# Minibinder mutations against a Pseudomonadota aldehyde-activating protein

The target was an aldehyde-activating protein from Pseudomonadota.

Target sequence: MSLSGRCGCGRVNFTINDVPLFTQACHCLDCQRTTGSAFVIHSVVAEADFEIEGSTSMNTIPTGSGAGCDLHFCTKCGTYLWCRYRYHQVPVIAVRVGTLDDTSAVRPQAHIFTRSKQLWFLLPDDVPAYEGACGREGVWPEASVRKYNALEPISQRS

Starting binder: QEMSAEEIIAYVRRARSEGPVEPGQIESLMIDVRYALRQDPDLEEGRRLLRELKRALAEARRRKQQ

Co-folded model of the target and the binder:
């Protein structure tokens, strides 16, 4: 499976060359603030599967977890494309689903941090929901857990 | 309306009682405890729980390597 996406002005383009590990809708207040929306949909992707062309800039924000998150933007139009949550010890990124060329190509497999969900938004009945973070084992597809666990820790890649 | 730090800790304790043993499950509970401690850094119950989860995570990682 291959997915493509771009920033709003078209100067940054990317491809995801394999099935994302997991796609989730996050309702935490940090995600609401960084997107200006009720929630964000992220696809967690192995960094080796992510290819990007064009110039991006990076800004770091604190997160509620305290570990921080590196946000990546188009240098021209400022579209927020993907981020790296620093609590991951392996090379994965979170790609904003709204930047895909076909935004319906993936859908949330879970809703997380629903404890801060906007009350007017109704959760779908057929998707798991978690008041806080969700684990990987027993939540992500088994193949995704295996792929995540097989990734080389970031410190070994230096 | 966002949950209080104490409500988050209660949620984590309920989730923990269900027996998560895998590293990723323990990591997710630690994320939630850190959210609570950001709201109330002096909450001793949260600090204790985070220490317990750190030990559990280390043990779970050792078991997985065997």
């Amino acid at each position: 499976m291959s997915l493509s996406g771009r920033c709003g002005c078209g100067r940054v383009n990317f491809t995801i060359n394999d099935v994302p590990l997991f796609t989730q809708a996050c309702h935490c207040l940090d995600c609401q603030r960084t997107t200006g929306s009720a929630f964000v949909i992220h696809s967690v992707v192995a960094e080796a599967d992510f290819e990007i062309e064009g110039s991006t800039s990076m800004n770091t924000i604190p997160t509620g977890s305290g570990a921080g998150c590196d946000l990546h933007f188009c240098t021209k139009c400022g579209t927020y494309l993907w981020c790296r949550y620093r609590y991951h010890q392996v090379p994965v990124i979170a790609v904003r689903v709204g930047t895909l060329d076909d935004t319906s190509a993936v859908r949330p497999q879970a809703h997380i941090f629903t404890r801060s969900k906007q009350l007017w938004f109704l959760l779908p009945d057929d998707v798991p929901a978690y008041e806080g973070a969700c684990g990987r084992e027993g939540v992500w597809p088994e193949a995704s857990v295996r792929k995540y666990n097989a990734l080389e820790p970031i410190s070994q890649r230096s | 309306q966002e949950m209080s730090a104490e409500e988050i800790i209660a949620y984590v304790r309920r989730a923990r009682s269900e027996g998560p043993v895998e590293p990723g499950q323990i990591e997710s509970l630690m994320i939630d405890v850190r959210y609570a401690l950001r709201q109330d850094p002096d909450l001793e119950e949260g600090r204790r729980l985070l220490r317990e989860l750190k030990r559990a995570l280390a043990e779970a990682r050792r078991r997985k390597q065997q």

All structures and binding outcomes here came from computational prediction, and none was measured.

## S28Q, I31M and D32S

The first candidate, carrying S28Q, I31M and D32S in helix 2, was predicted to impair binding relative to the starting design, which remained the reference. Binder S28 had rested against target A133 and C134, and I31 against Y87 and A133. Binder D32 had formed a salt bridge with R115 and a hydrogen bond to the A133 backbone. Serine cannot supply that charge, but the candidate had no reliable pose, leaving the cause uncertain.

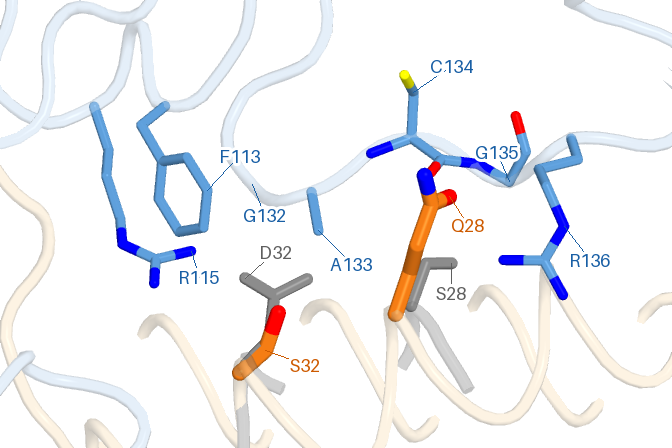
D32S and S28Q overlaid on the earlier pose near target R115, A133 and C134, with old side chains gray, new ones orange and target residues blue. Dashes in these pictures mark polar contacts in a single prediction; the text goes by what most predictions agree on, which may be fewer bonds.

## P23E, S28D and R34H

Combining P23E, S28D and R34H gave a poorer predicted binder, with no dependable placement. Binder P23 had only grazed target E137, while R34 had leaned on S65. Adding acidic side chains near E137 may have been unfavorable, though no mutation was isolated.

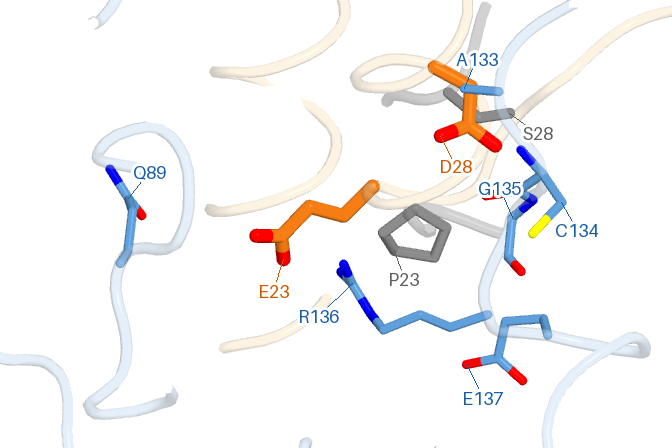
S28D and P23E near target A133, C134 and E137.

## E22A, D32N and R38H

E22A, D32N and R38H together were predicted to impair binding, and the pose was uncertain. Alanine removed a negative charge near target E137, but asparagine gave up the charge that paired with R115. Histidine also shortened binder R38, which had hydrogen-bonded to the target T63 backbone. Those losses plausibly outweighed any relief.

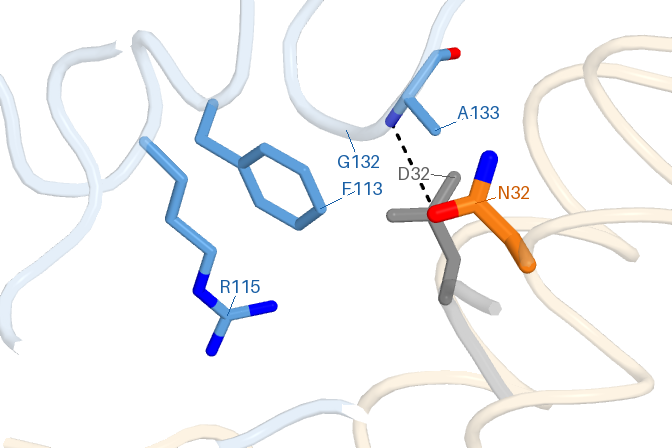
D32N beside target R115, G132 and A133.

## R34T, Y35V and R38H

The candidate with R34T, Y35V and R38H was a poorer predicted binder. These helix 2 positions had covered the target's T63–S65 loop, with binder Y35 also lying against F113. Smaller side chains may have left that surface poorly covered, although the model could not place the candidate convincingly.

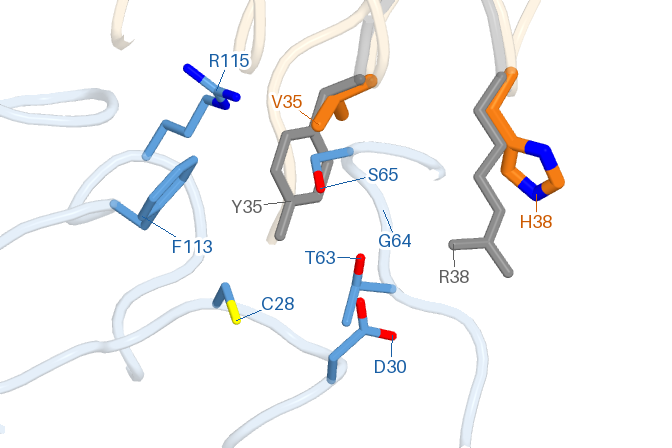
R38H and Y35V overlaid on the earlier pose near target T63, G64 and F113.

## E22L and R34N

E22L with R34N was predicted to improve binding, and this candidate became the reference. In the binder's loop, L22 kept the contact with target E137 without placing like charges together. In helix 2, N34 still touched target S65 and added a hydrogen bond to its backbone, a natural role for a short amide. Either mutation, or both, could explain the gain.

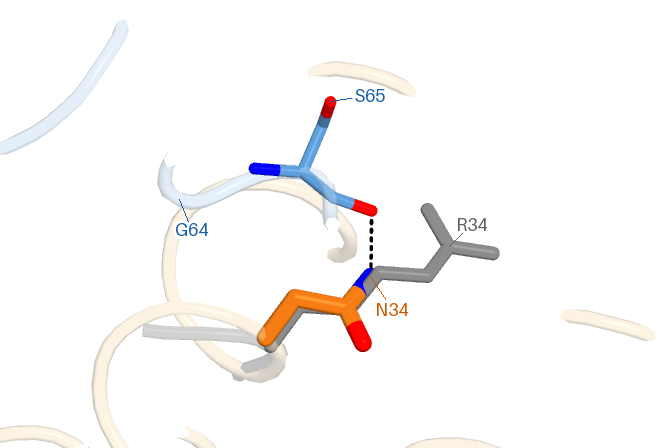
R34N beside target G64 and S65.

## I8N

On its own, I8N in helix 1 was predicted to impair binding. Binder I8 had packed against target R115, the partner of binder D32. No trustworthy pose emerged, but a polar amide was probably a poor substitute for a hydrophobic side chain against the arginine's long stem.

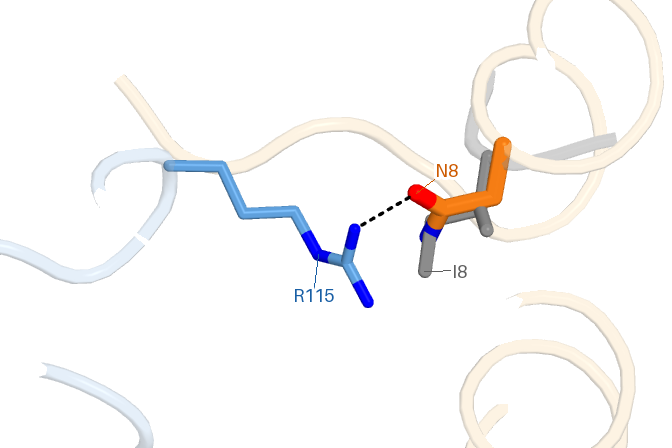
I8N next to target R115.

## Y35W

The single mutation Y35W produced a better predicted binder and was carried forward. Like the tyrosine, binder W35 lay against target G64 and F113 and shared a backbone-to-backbone hydrogen bond with G64. It also reached target C28, L29 and D30, suggesting that the larger ring covered surface the tyrosine had left open.

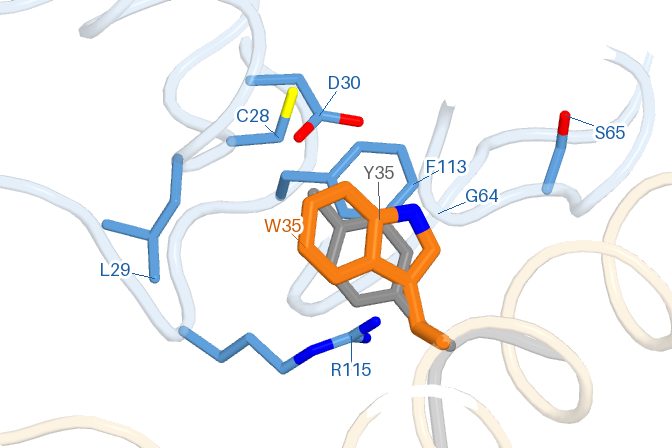
Y35W among target C28, L29, D30, G64 and F113.

## I8N and E27R

Pairing I8N with E27R made a much poorer predicted binder that lacked a reliable pose. Binder E27 had formed a salt bridge with target R136, so arginine replaced an attraction with a possible repulsion. Because I8N had already been unfavorable alone, the charge reversal could not take all the blame.

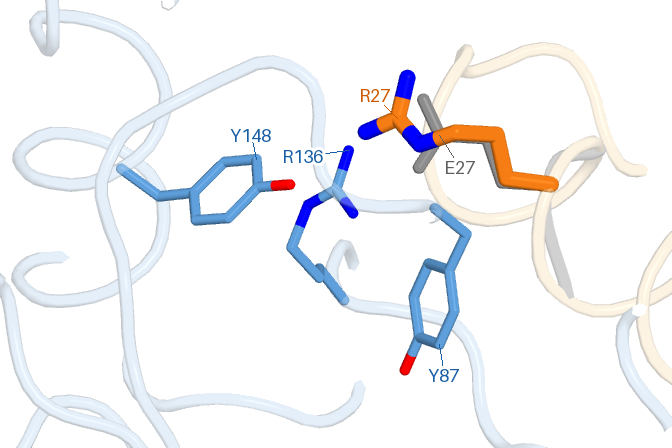
E27R overlaid on the earlier pose near target Y87 and R136.

## Q25S, S28A and A56R

Q25S, S28A and A56R left predicted binding essentially unchanged, so the reference stayed. Binder position 25 held target E137 through its backbone, which serine could do too. A28 touched target A133 and C134 as serine had, suggesting the hydroxyl was dispensable. Position 56, in helix 3, had no lasting target contact in either form.

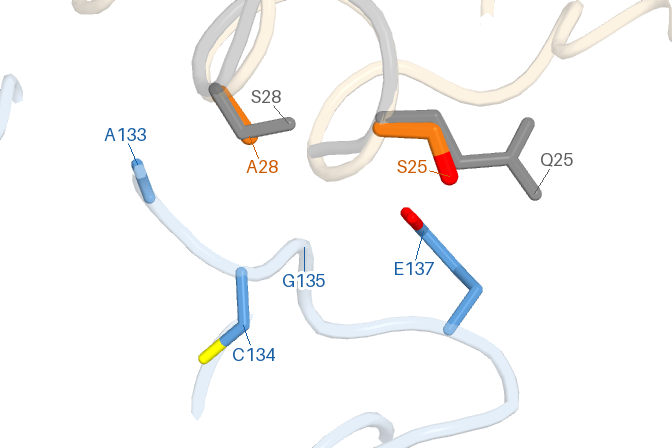
S28A and Q25S near target A133, C134 and E137.

## Q25N, I31T and R61L

Together, Q25N, I31T and R61L were predicted to impair binding. Binder N25 preserved the backbone hydrogen bond to target E137, and L61 lost only a marginal contact with Q89. T31 still touched target S65 and A133 but no longer reached Y87. Losing that hydrophobic contact was the likeliest explanation.

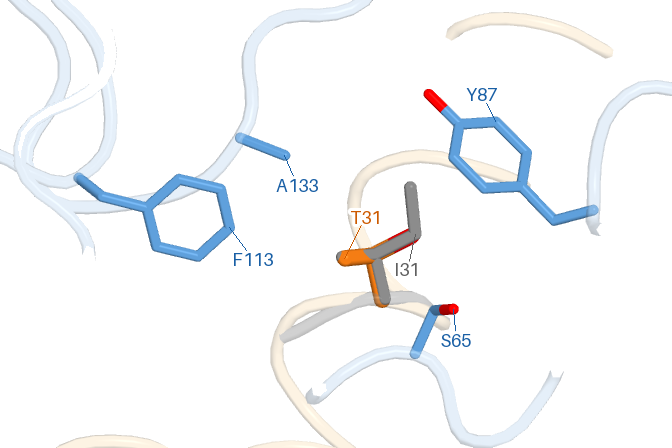
I31T among target S65, Y87 and A133.

## Q25N, E27V and K64R

A poorer predicted binder resulted from Q25N, E27V and K64R. Binder V27 lost the salt bridge to target R136 and merely brushed Y87. N25 now bonded to the target E137 backbone, R64 lost the lysine's hydrogen bond to target N149, and binder R61 gained one to Q89. The missing salt bridge was a plausible, though unisolated, cause.

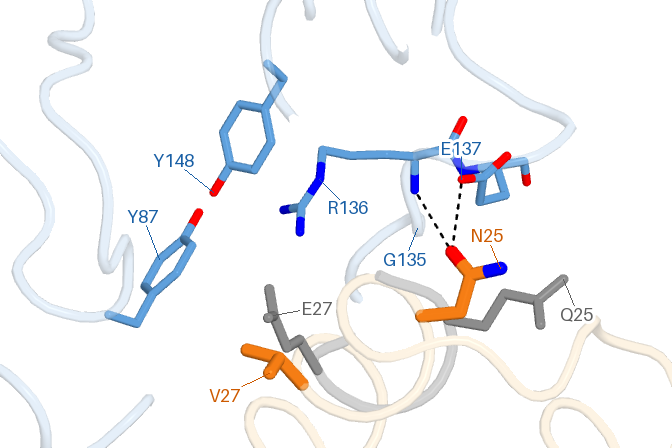
Q25N and E27V near target Y87, R136 and E137.

## Q1E, I31L and D32E

Q1E, I31L and D32E were predicted to impair binding severely, leaving no credible pose. Binder Q1 had only skimmed the target's R115–L119 stretch. Leucine kept I31's hydrophobicity and glutamate kept D32's charge, so the result hinted that branching or length mattered at one or both positions beside target A133.

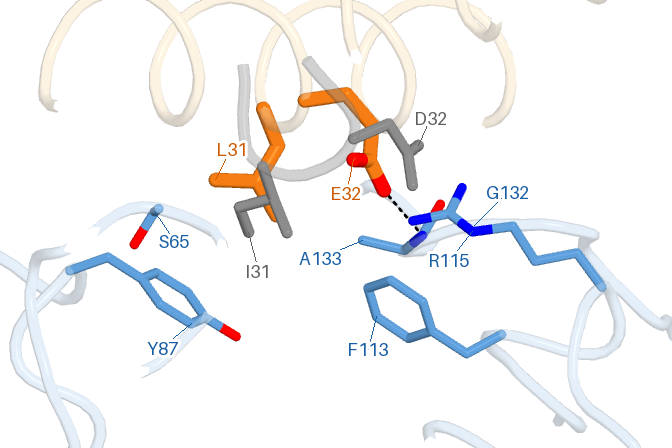
D32E and I31L near target Y87, R115 and A133.

## D32A, N34D and R61L

With D32A, N34D and R61L, the candidate was a far poorer predicted binder and could not be placed reliably. Alanine could not reproduce binder D32's side-chain bonds to target R115 and A133. Aspartate lacked the amide donor that N34 probably offered the target S65 backbone. R61 had contributed little contact, making the helix 2 mutations the stronger suspects.

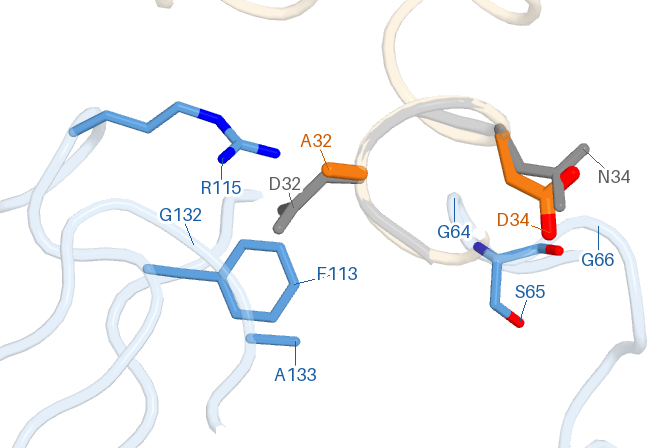
D32A and N34D overlaid on the earlier pose near target S65, R115 and A133.

## R13N, A56R and K64A

R13N, A56R and K64A were predicted to improve binding, and all three entered the reference. Binder positions 13, in helix 1, and 56, in helix 3, had no stable target contact before or after. K64A actually removed a hydrogen bond to target N149, so that bond appeared dispensable. The contacts did not explain the gain.

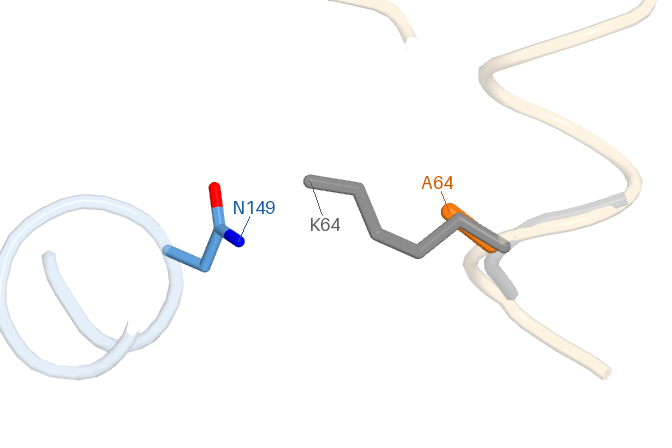
K64A near target N149.

## A15L, S28A and M30I

Adding A15L, S28A and M30I yielded a better predicted binder, which replaced the reference. Binder A28 kept the contacts with target A133 and C134, while positions 15 and 30 stayed off the interface. Elsewhere, binder N34 gained contact with target G66, and R61 settled against Q89. The helices may have shifted subtly, but no single mutation could be credited.

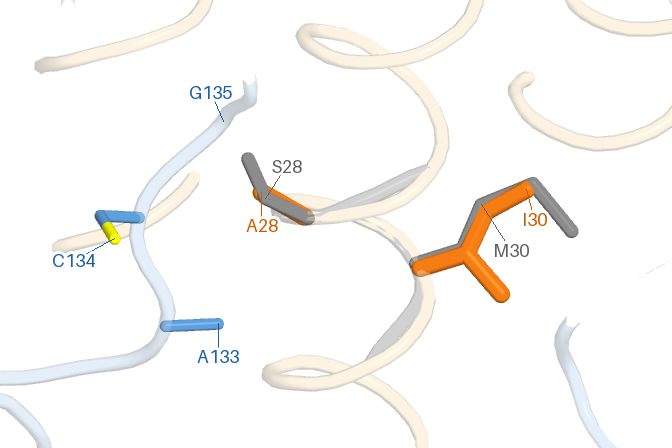
S28A and M30I, with target A133, C134 and G135.

## Y11F, L22F and A28L

Y11F, L22F and A28L were predicted to impair binding sharply, and the pose became uncertain. Phenylalanine lacked the hydroxyl with which binder Y11 probably bonded to the target G132 backbone, and F22 added bulk beside E137. Leucine may have crowded target A133 and C134, where serine and alanine had both fitted.

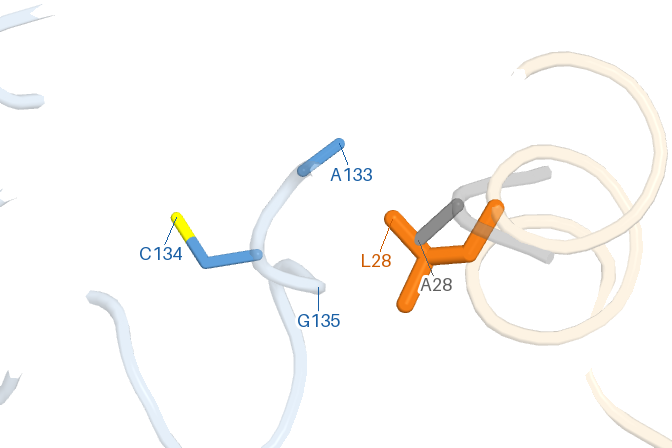
A28L beside target A133, C134 and G135.

## I31S

I31S alone made a much poorer predicted binder, with no convincing pose. Binder I31 had nestled among target S65, Y87 and A133, and a small polar serine would presumably leave that space unfilled. This isolated mutation supported the earlier suspicion about I31T.

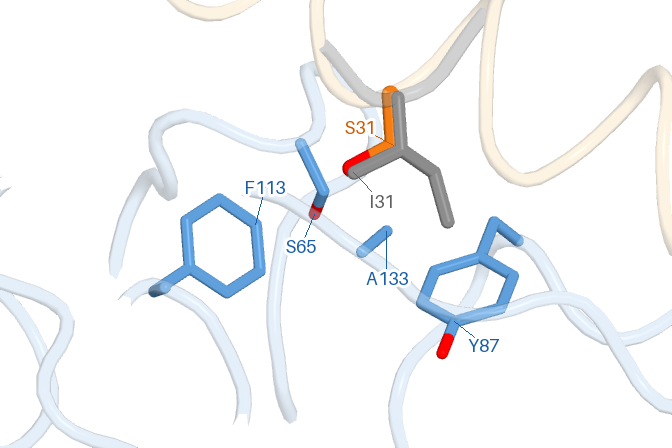
I31S overlaid on the earlier pose among target S65, Y87 and A133.

## L22A, E27K and R38K

The combination of L22A, E27K and R38K was predicted to impair binding greatly. Binder A22 still touched target E137, but K27 lost the R136 salt bridge and lay against Y87 instead. Binder R38 had by then paired with target D30; lysine kept that salt bridge but lost contact with G64. The charge reversal at 27 seemed the likeliest cause, though the others may have contributed.

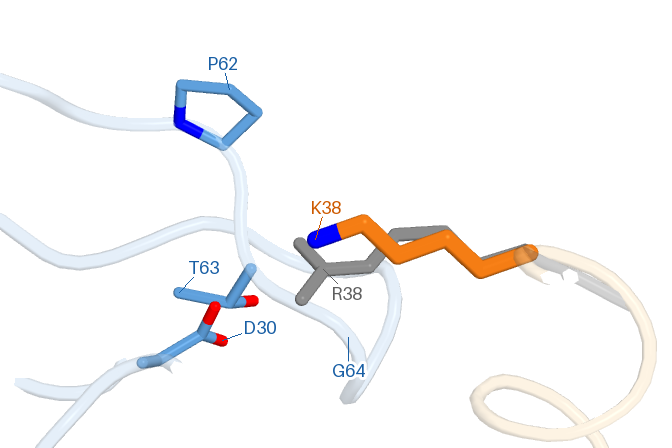
R38K near target D30, T63 and G64.

## The resulting design

The best design carried R13N, A15L, E22L, S28A, M30I, R34N, Y35W, A56R and K64A. It was a far better predicted binder than the start, with a confidently modelled interface.

Final binder: QEMSAEEIIAYVNRLRSEGPVLPGQIEALIIDVNWALRQDPDLEEGRRLLRELKRRLAEARRRAQQ

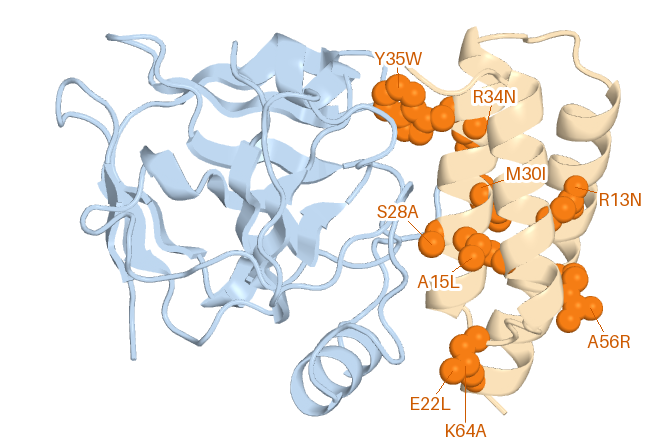
The final complex, with the target pale blue, the binder pale orange and side chains that differ from the start as orange spheres.

## What this target wants from a binder

The predictions favored an interface carried by helix 2 and supported by helix 1. Single mutations gave the clearest evidence: binder position 35 preferred tryptophan, spanning target C28–D30, G64 and F113, while positions 31 and 8 preferred isoleucine to a polar residue, against Y87 and R115 respectively.

Grouped mutations suggested keeping binder D32 opposite target R115, E27 opposite R136, and R38 beside D30 and G64. They also favored a small residue at binder position 28, leucine at 22 near target E137, and N34 and Y11 for hydrogen bonds to the target backbone. Position 25 bonded through its backbone and appeared more tolerant.

The predictions argued against bulk at binder position 28, acids near target E137, positive charge facing R136, and polar replacements for I8 or I31. Even conservative substitutions at 31 and 32 fared badly when made together.